Mutating a minibinder against a YCII-related domain-containing protein

The target was the YCII-related domain-containing protein from Lactococcus allomyrinae, or possibly one domain of it.

Target sequence: MLRFCFEQDWSGLSAPDSIFERKTMITILLYTIGENVTREQIMSVFPRHKAWVDQFVDEQKIMGIGTFADPLKDGAMGLFPNMELAEEFVARDPFVKEGIVTKVKLKEWAGQFFTSIVR

Starting minibinder: MTDEEKIEVLKEKMKEAVKLMKEALELEKEKGIEPNSSDTARLANVRFQNFLSELEDIESGEIEVTDPVLEGMKARGEKLRKVIKELIEELKAA

In silico complex, binder last:
Amino acid sequence: MLRFCFEQDWSGLSAPDSIFERKTMITILLYTIGENVTREQIMSVFPRHKAWVDQFVDEQKIMGIGTFADPLKDGAMGLFPNMELAEEFVARDPFVKEGIVTKVKLKEWAGQFFTSIVR
Amino acid sequence: MTDEEKIEVLKEKMKEAVKLMKEALELEKEKGIEPNSSDTARLANVRFQNFLSELEDIESGEIEVTDPVLEGMKARGEKLRKVIKELIEELKAA
């Protein structure tokens, strides 16, 4: 009880509004590769898929893309500024159109990216 | 609104989307058009499956149906309705 008033809660201290601008709602895209899809089938479609990805990158419509460590088992992930861009990407993606990807999940993520990377 | 009332609002939007998608499917069959063969059809299907998946996550308790979640899903449900109606009009014109 006899703690000095230095412990006083300063919950009234607030971050500048610019800090709250760092909260973002982004859309996470999760792809599952079809169970019977072979590496050869993936490789045959990949150039068309890459061209589609490159178009989104060039238009600044995608924030990130990659595969999980075992993509045949665990698939791939993409990051988009909003749900509409993710849905557009999926609807015209050669991997989806040609049956490489058989399941798609979209999730909104209220995330924050940090500038410091420990490697 | 209670969580139950919020879920019922979203279920009603899902029911409307199901009705419209069934109409689109019937038109595809009538006109001999492959399902999911146009950009509009694929976008409609992506939005449909996403809305269904989000509703399932709420019903299972994986996602809490807060006011922001409700408003976001209502907006996405409206976009879903619009693209299905666009698909129906494209199919009628085919």

All structures and effects on binding described here came from computational prediction, so they are informed estimates and none was measured.

The first design was N50Q. Asn50, in the binder's second helix, lay against the target's strand residue Leu106. Predicted binding was reduced, and the starting sequence remained the parent. The variant could not be placed on the target with confidence, so there were no new contacts to read. Glutamine has the same amide as asparagine on a chain one carbon longer, which may have been too much reach for this spot.

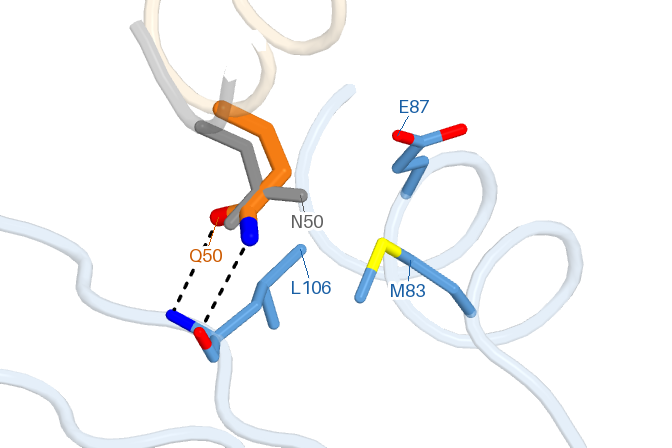
N50Q near the target's Met83, Glu87 and Leu106, with the old side chain in gray, the new one in orange and target residues in blue. These views use one predicted model apiece and draw its polar contacts as dashes; some don't hold up in repeat predictions, and the text doesn't count them.

Next came Q49M, one position earlier on that helix, where Gln49 had no consistent contact with the target. Computed binding went up sharply, and this became the parent. Met49 rested on the target's Val96, Thr102, Lys103 and Val104, so the likely gain came from a flexible nonpolar side chain covering a patch that the polar glutamine had left unused. The binder also shifted. Its Asn50 gained a hydrogen bond to the backbone of Leu106, while its Arg42 lost one to the backbone of Ala91 and moved from the target's Lys97 toward Arg92.

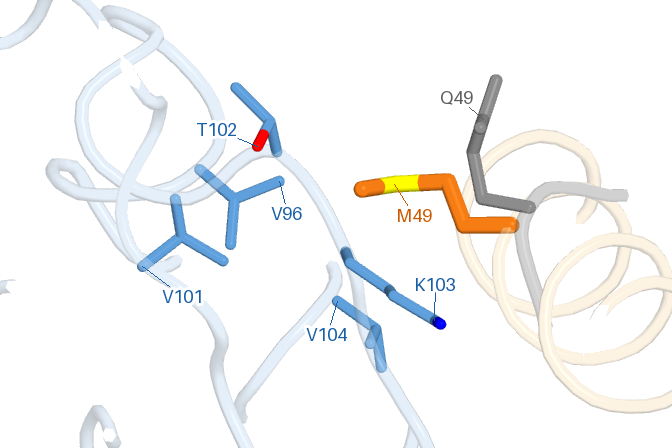
Q49M with the target's Val96, Val101, Thr102, Lys103 and Val104, the old binder overlaid on the new pose.

I63W changed a binder loop residue, Ile63, that made no lasting contact with the target. Predicted binding was essentially unchanged, and the mutation was not kept. Trp63 found no stable contact either, so in this parent the larger ring apparently added nothing to the interface.

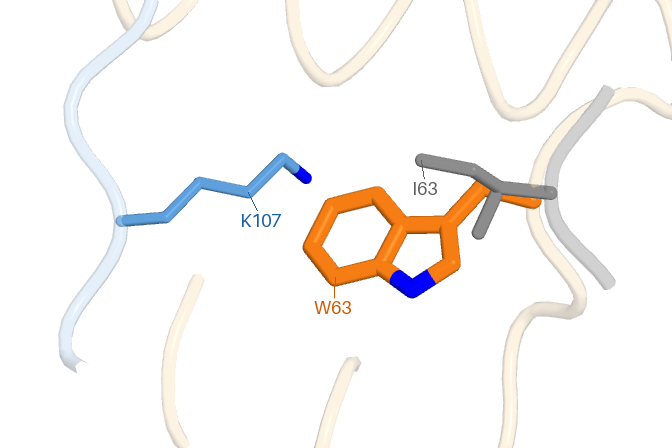
I63W and the target's Lys107.

V46L altered the second helix where Val46 sat against Glu87, Val90 and Ala91 of a target helix. The calculation strongly disfavored it, and the parent stayed as it was. No reliable pose emerged. Leucine is also hydrophobic, but it is longer and branches farther from the backbone, so it probably did not fit where the two helices came close.

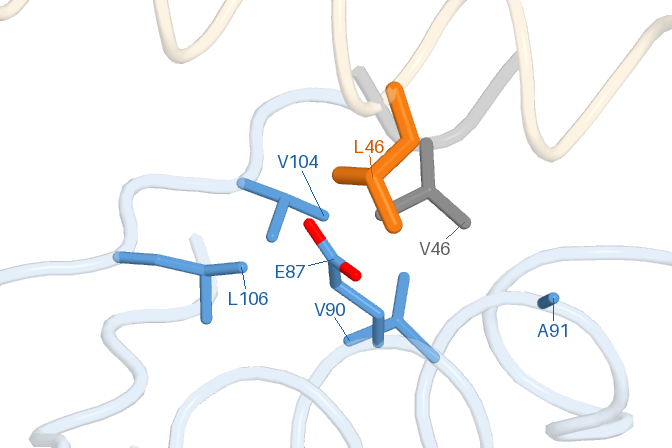
V46L among the target's Glu87, Val90, Ala91, Val104 and Leu106.

In S53Q, the residue replaced was the binder's Ser53, which hydrogen bonded to the backbone of the target's Val104 and touched Lys103 and Lys105. This design was predicted to bind much worse and was dropped. Gln53 kept only the Lys105 contact, the binder shifted, and Met49 lost touch with Lys103. A short hydroxyl side chain can bond to a strand backbone at close range, whereas glutamine presumably needed more room.

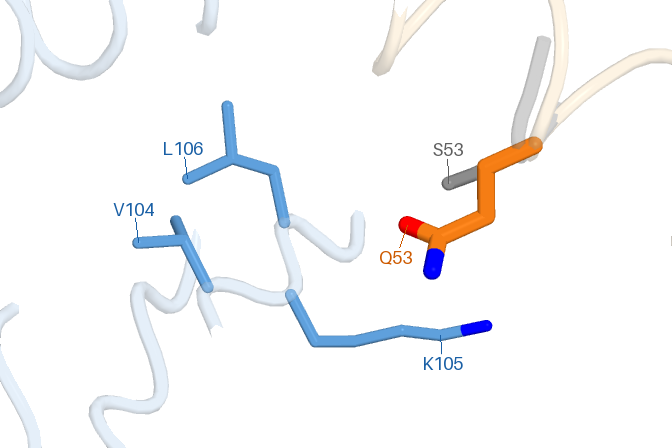
S53Q beside the target's Val104, Lys105 and Leu106, with the old binder superimposed on the new pose.

N50Q was then tried on the Met49 parent, in which Asn50 both touched the target's Leu106 and hydrogen bonded to its backbone. Computed binding fell steeply, so asparagine stayed. Gln50 actually made both of those interactions, but the binder's Met49 lost its contact with Lys103 and Ser53 lost its contact with Lys105. The longer side chain seems to have kept its own bond at its neighbors' expense.

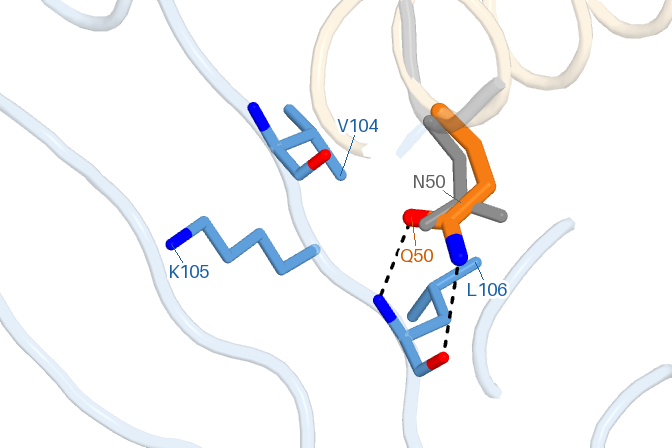
N50Q next to the target's Val104, Lys105 and Leu106.

D39L replaced Asp39, a residue of the second helix that formed a salt bridge with the target's Arg92. Predicted binding was greatly reduced, and the design was set aside. Leu39 lay against Arg92 but could not pair with its charge, and the binder's Arg42 no longer packed there. The aspartate may have been doing two jobs, attracting Arg92 and making it tolerable to have the positive Arg42 so near.

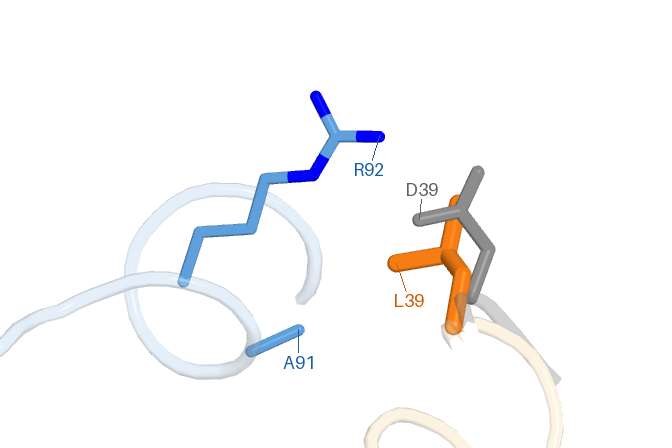
D39L with the target's Ala91 and Arg92.

The next mutation was E54L. The binder's Glu54 had no regular partner in this parent, although in the starting model it had been near the target's Glu108, another negative charge. The calculation favored the change, making Q49M/E54L the parent. Leu54 settled against the target's Lys105 and Lys107, and Asn50 picked up a contact with Lys105. Lysine has a long hydrocarbon stem beneath its charged tip, and those stems probably gave leucine a surface to rest on. Removing an acid near Glu108 may also have helped.

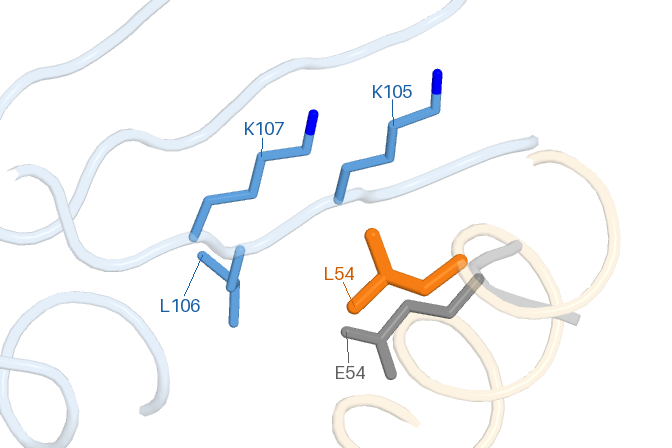
E54L alongside the target's Lys105, Leu106 and Lys107.

N50G removed the side chain of the binder's Asn50, which now touched Lys105 and Leu106 and still bonded to the Leu106 backbone. Computed binding dropped a long way, and the parent was retained. The model gave no dependable placement. Glycine can supply neither the side-chain hydrogen bond nor the packing, and its flexibility tends to weaken a helix, any of which could have contributed.

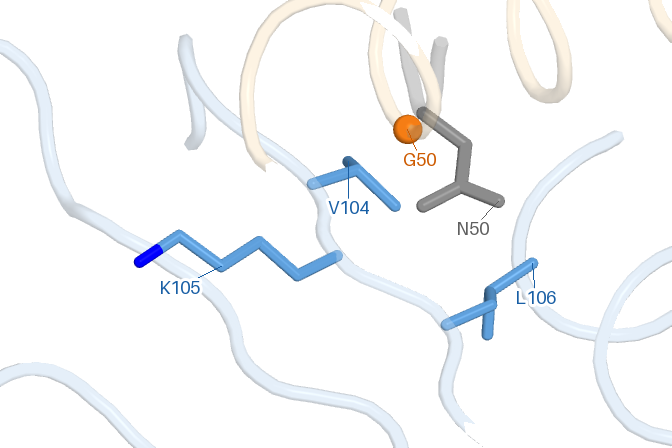
N50G overlaid on the parent's pose, with the target's Val104, Lys105 and Leu106.

With R47F, the position changed was Arg47 in the second helix, which lay along the target's Glu87 and formed a salt bridge with it. The variant was predicted to bind far worse and was discarded. Its position on the target was uncertain. Phenylalanine offered bulk but no positive charge, which likely left the Glu87 carboxylate facing a nonpolar ring in place of its partner.

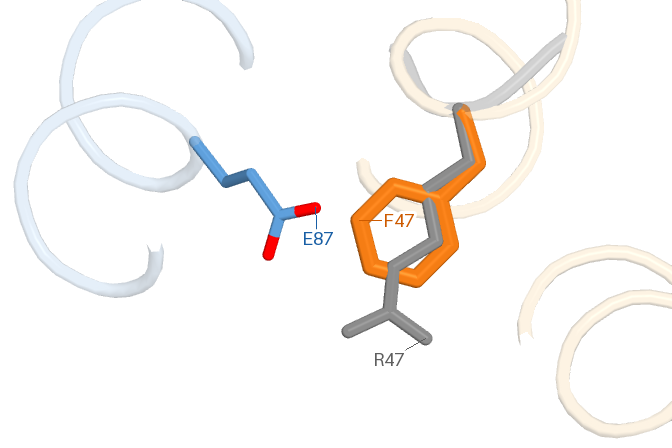
R47F superimposed on the parent's pose, with the target's Glu87.

L43A shortened Leu43, one helical turn away on the binder, which also leaned on the target's Glu87. This was heavily disfavored by the calculation, so leucine remained. There was no trustworthy pose to inspect. Alanine suits helices well, so the simplest inference is that it was too small to provide the packing that leucine had.

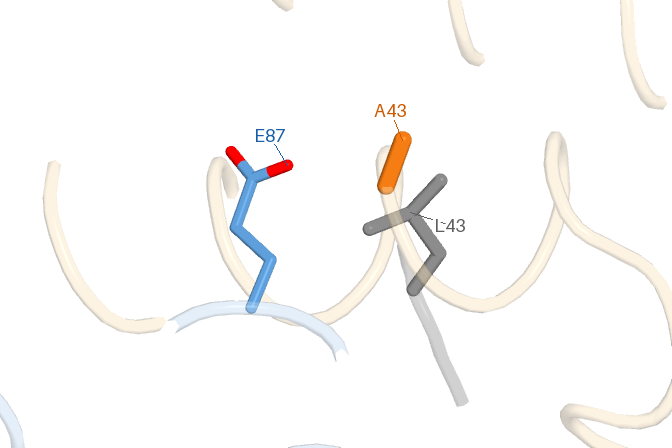
L43A and the target's Glu87.

N50S put a smaller polar residue in place of the binder's Asn50, with its Lys105 and Leu106 contacts and its backbone hydrogen bond. Predicted binding was much reduced, and the parent did not change. The complex could not be modelled with confidence. Serine can form hydrogen bonds, but perhaps could not reach this one. Taken with glutamine and glycine, this suggested that the site needed both the amide and the particular length of asparagine.

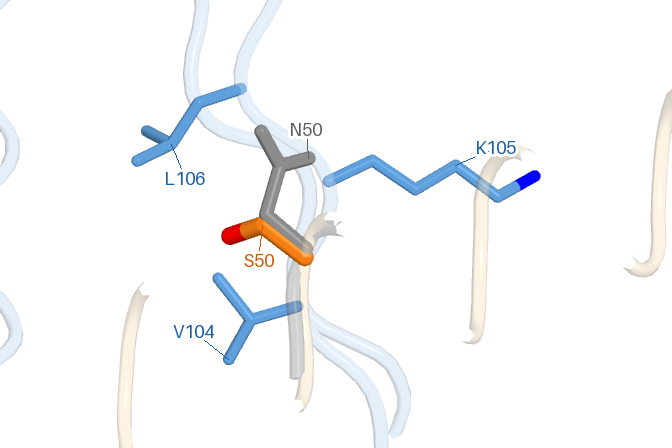
N50S placed on the parent's pose, near the target's Val104, Lys105 and Leu106.

L54M exchanged one nonpolar residue for another where the binder's Leu54 covered the target's Lys105 and Lys107. Computed binding went down, and leucine was kept. Met54 touched the same two lysines, and the binder's Arg76 even gained a hydrogen bond to the Leu106 backbone, so the contacts did not explain the result. Possibly the branched, less flexible leucine fitted the surface better.

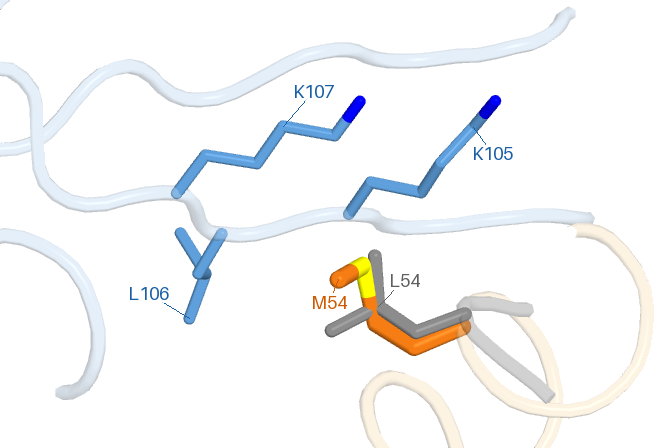
L54M with the target's Lys105, Leu106 and Lys107.

R76W moved to the binder's third helix, where Arg76 only grazed the target's Leu106 and Lys107. The design was predicted to bind considerably worse and was not carried forward. Trp76 reached the target's Met83, but the binder's Asn50 and Leu54 both lost their contacts with Lys105. The bulky ring may have disturbed the seating of the second helix, costing more than its new contact was worth.

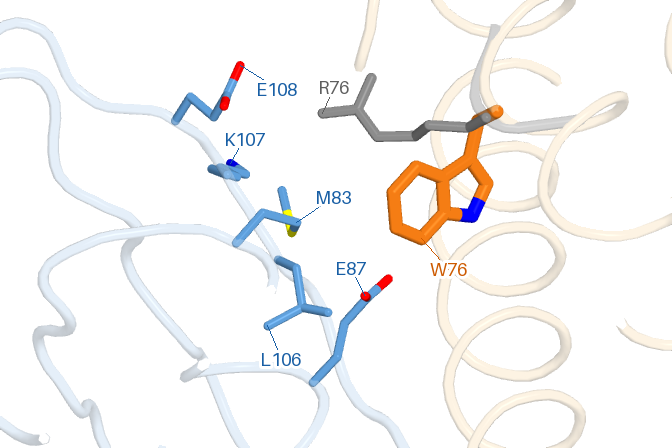
R76W among the target's Met83, Glu87, Leu106, Lys107 and Glu108.

E56N changed Glu56 on the second helix, which formed a salt bridge with the target's Lys103. Predicted binding was sharply reduced, so glutamate stayed. Asn56 had no persistent contact, and the binder adopted a different pose. Being shorter and neutral, asparagine could not replace the charge pair, which had probably helped to hold the binder in register along the strand.

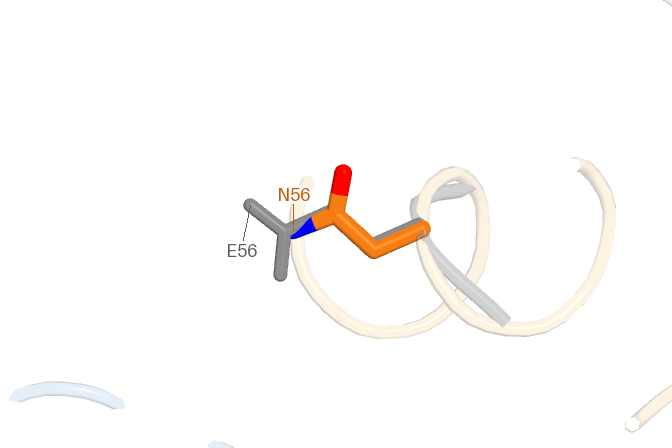
E56N, with the old binder overlaid on the new pose and no target residue near enough to be drawn.

M49P replaced the binder's Met49, which in this parent rested on the target's Val96 and Val104. The calculation disfavored it by a wide margin, and methionine was retained. Pro49 made no sustained contact, the pose shifted, and Asn50 lost both its Lys105 contact and its bond to the Leu106 backbone. Like the original glutamine, proline left the valines uncovered. It also lacks a backbone NH and may have distorted the helix right beside Asn50.

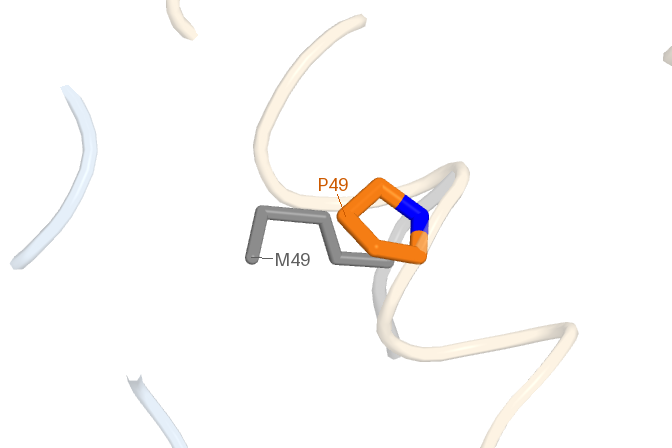
M49P, with the old binder superimposed on the new pose and no target residue within drawing range.

I63W was then tested on the Q49M/E54L parent, where the binder's loop residue Ile63 just brushed the target's Lys107. Predicted binding was improved, and Q49M/E54L/I63W became the parent. Trp63 packed against Lys107, as suits a broad aromatic ring beside a lysine. The binder's Arg76 gained a hydrogen bond to the Leu106 backbone, while Ser53 lost its Lys103 contact. The earlier I63W design had differed only in having Glu54, so Leu54 may have positioned Lys107 or the loop so that the ring could reach.

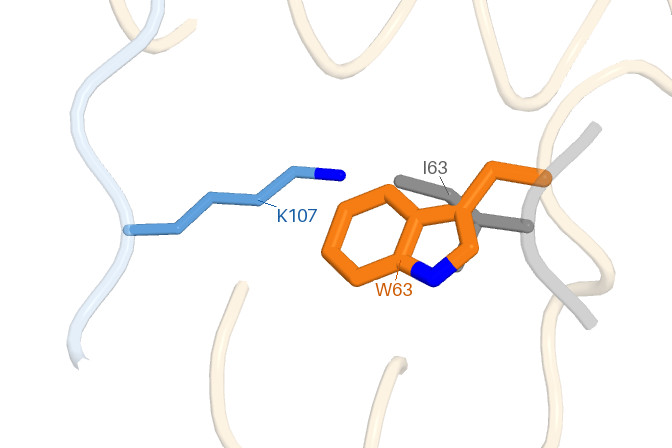
I63W and the target's Lys107.

S53Y introduced an aromatic residue at the binder's Ser53, which touched Lys105 and hydrogen bonded to the Val104 backbone. Computed binding went down substantially, and the parent was unchanged. The model could not settle on a credible pose. Tyrosine retains a hydroxyl, but carries it at the far end of a large ring that probably had no room against the strand.

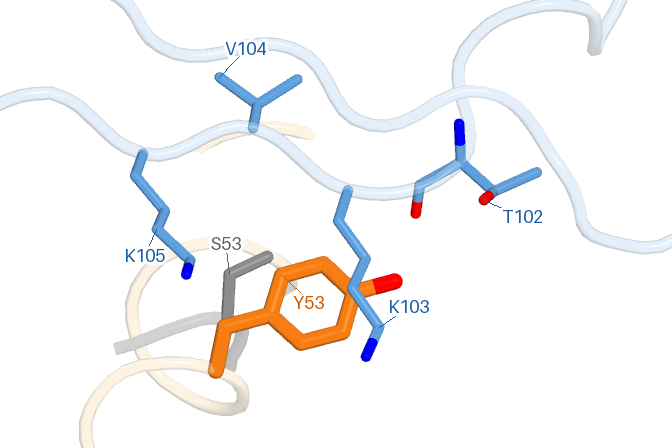
S53Y overlaid on the parent's pose, with the target's Thr102, Lys103, Val104 and Lys105.

S53R put a long, positive side chain at the same position, in place of the serine that bonded to Val104 and touched Lys105. It was predicted to bind much worse and was not kept. Again there was no reliable placement. Repulsion from the target's Lys103 and Lys105 may have contributed, but neutral glutamine and tyrosine had also fared badly, so excess size was the likelier common cause.

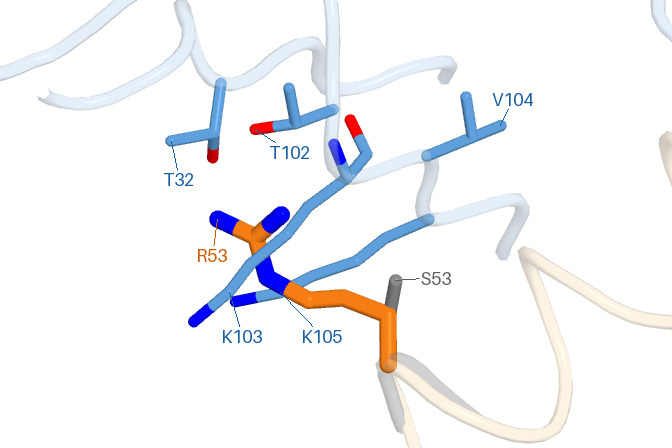
S53R superimposed on the parent's pose, with the target's Thr32, Thr102, Lys103, Val104 and Lys105.

The best design overall was Q49M/E54L/I63W, which had a confidently modelled interface and was predicted to bind far better than the starting minibinder.

Final sequence: MTDEEKIEVLKEKMKEAVKLMKEALELEKEKGIEPNSSDTARLANVRFMNFLSLLEDIESGEWEVTDPVLEGMKARGEKLRKVIKELIEELKAA

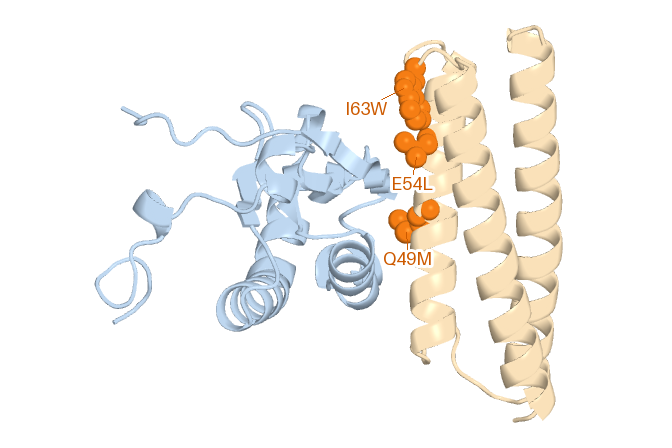
The final complex, with the target in pale blue, the binder in pale orange and the side chains changed by Q49M/E54L/I63W as orange spheres.

For this target, the predictions favored a binder helix lying across both the target helix from Glu87 to Arg92 and the strand from Thr102 to Lys107. Against the strand, they favored short polar residues that bond to the backbone: the binder's Asn50 to Leu106 and Ser53 to Val104. Against the helix, they favored compact Val46 and the fuller Leu43. The binder's charges were best kept complementary, with Asp39 facing Arg92, Arg47 facing Glu87 and Glu56 facing Lys103. Its Asp57 also paired with Lys105, but was never varied.

The predicted gains came from placing nonpolar side chains at binder positions that had little contact: Met49 over the target's Val96 and Val104, Leu54 on Lys105 and Lys107, and, once Leu54 was present, Trp63 on Lys107. The calculations argued against removing the salt bridges, resizing residue 50, enlarging residues 46 or 53, trimming Leu43, putting proline in the binding helix, or replacing Arg76 with a bulky ring.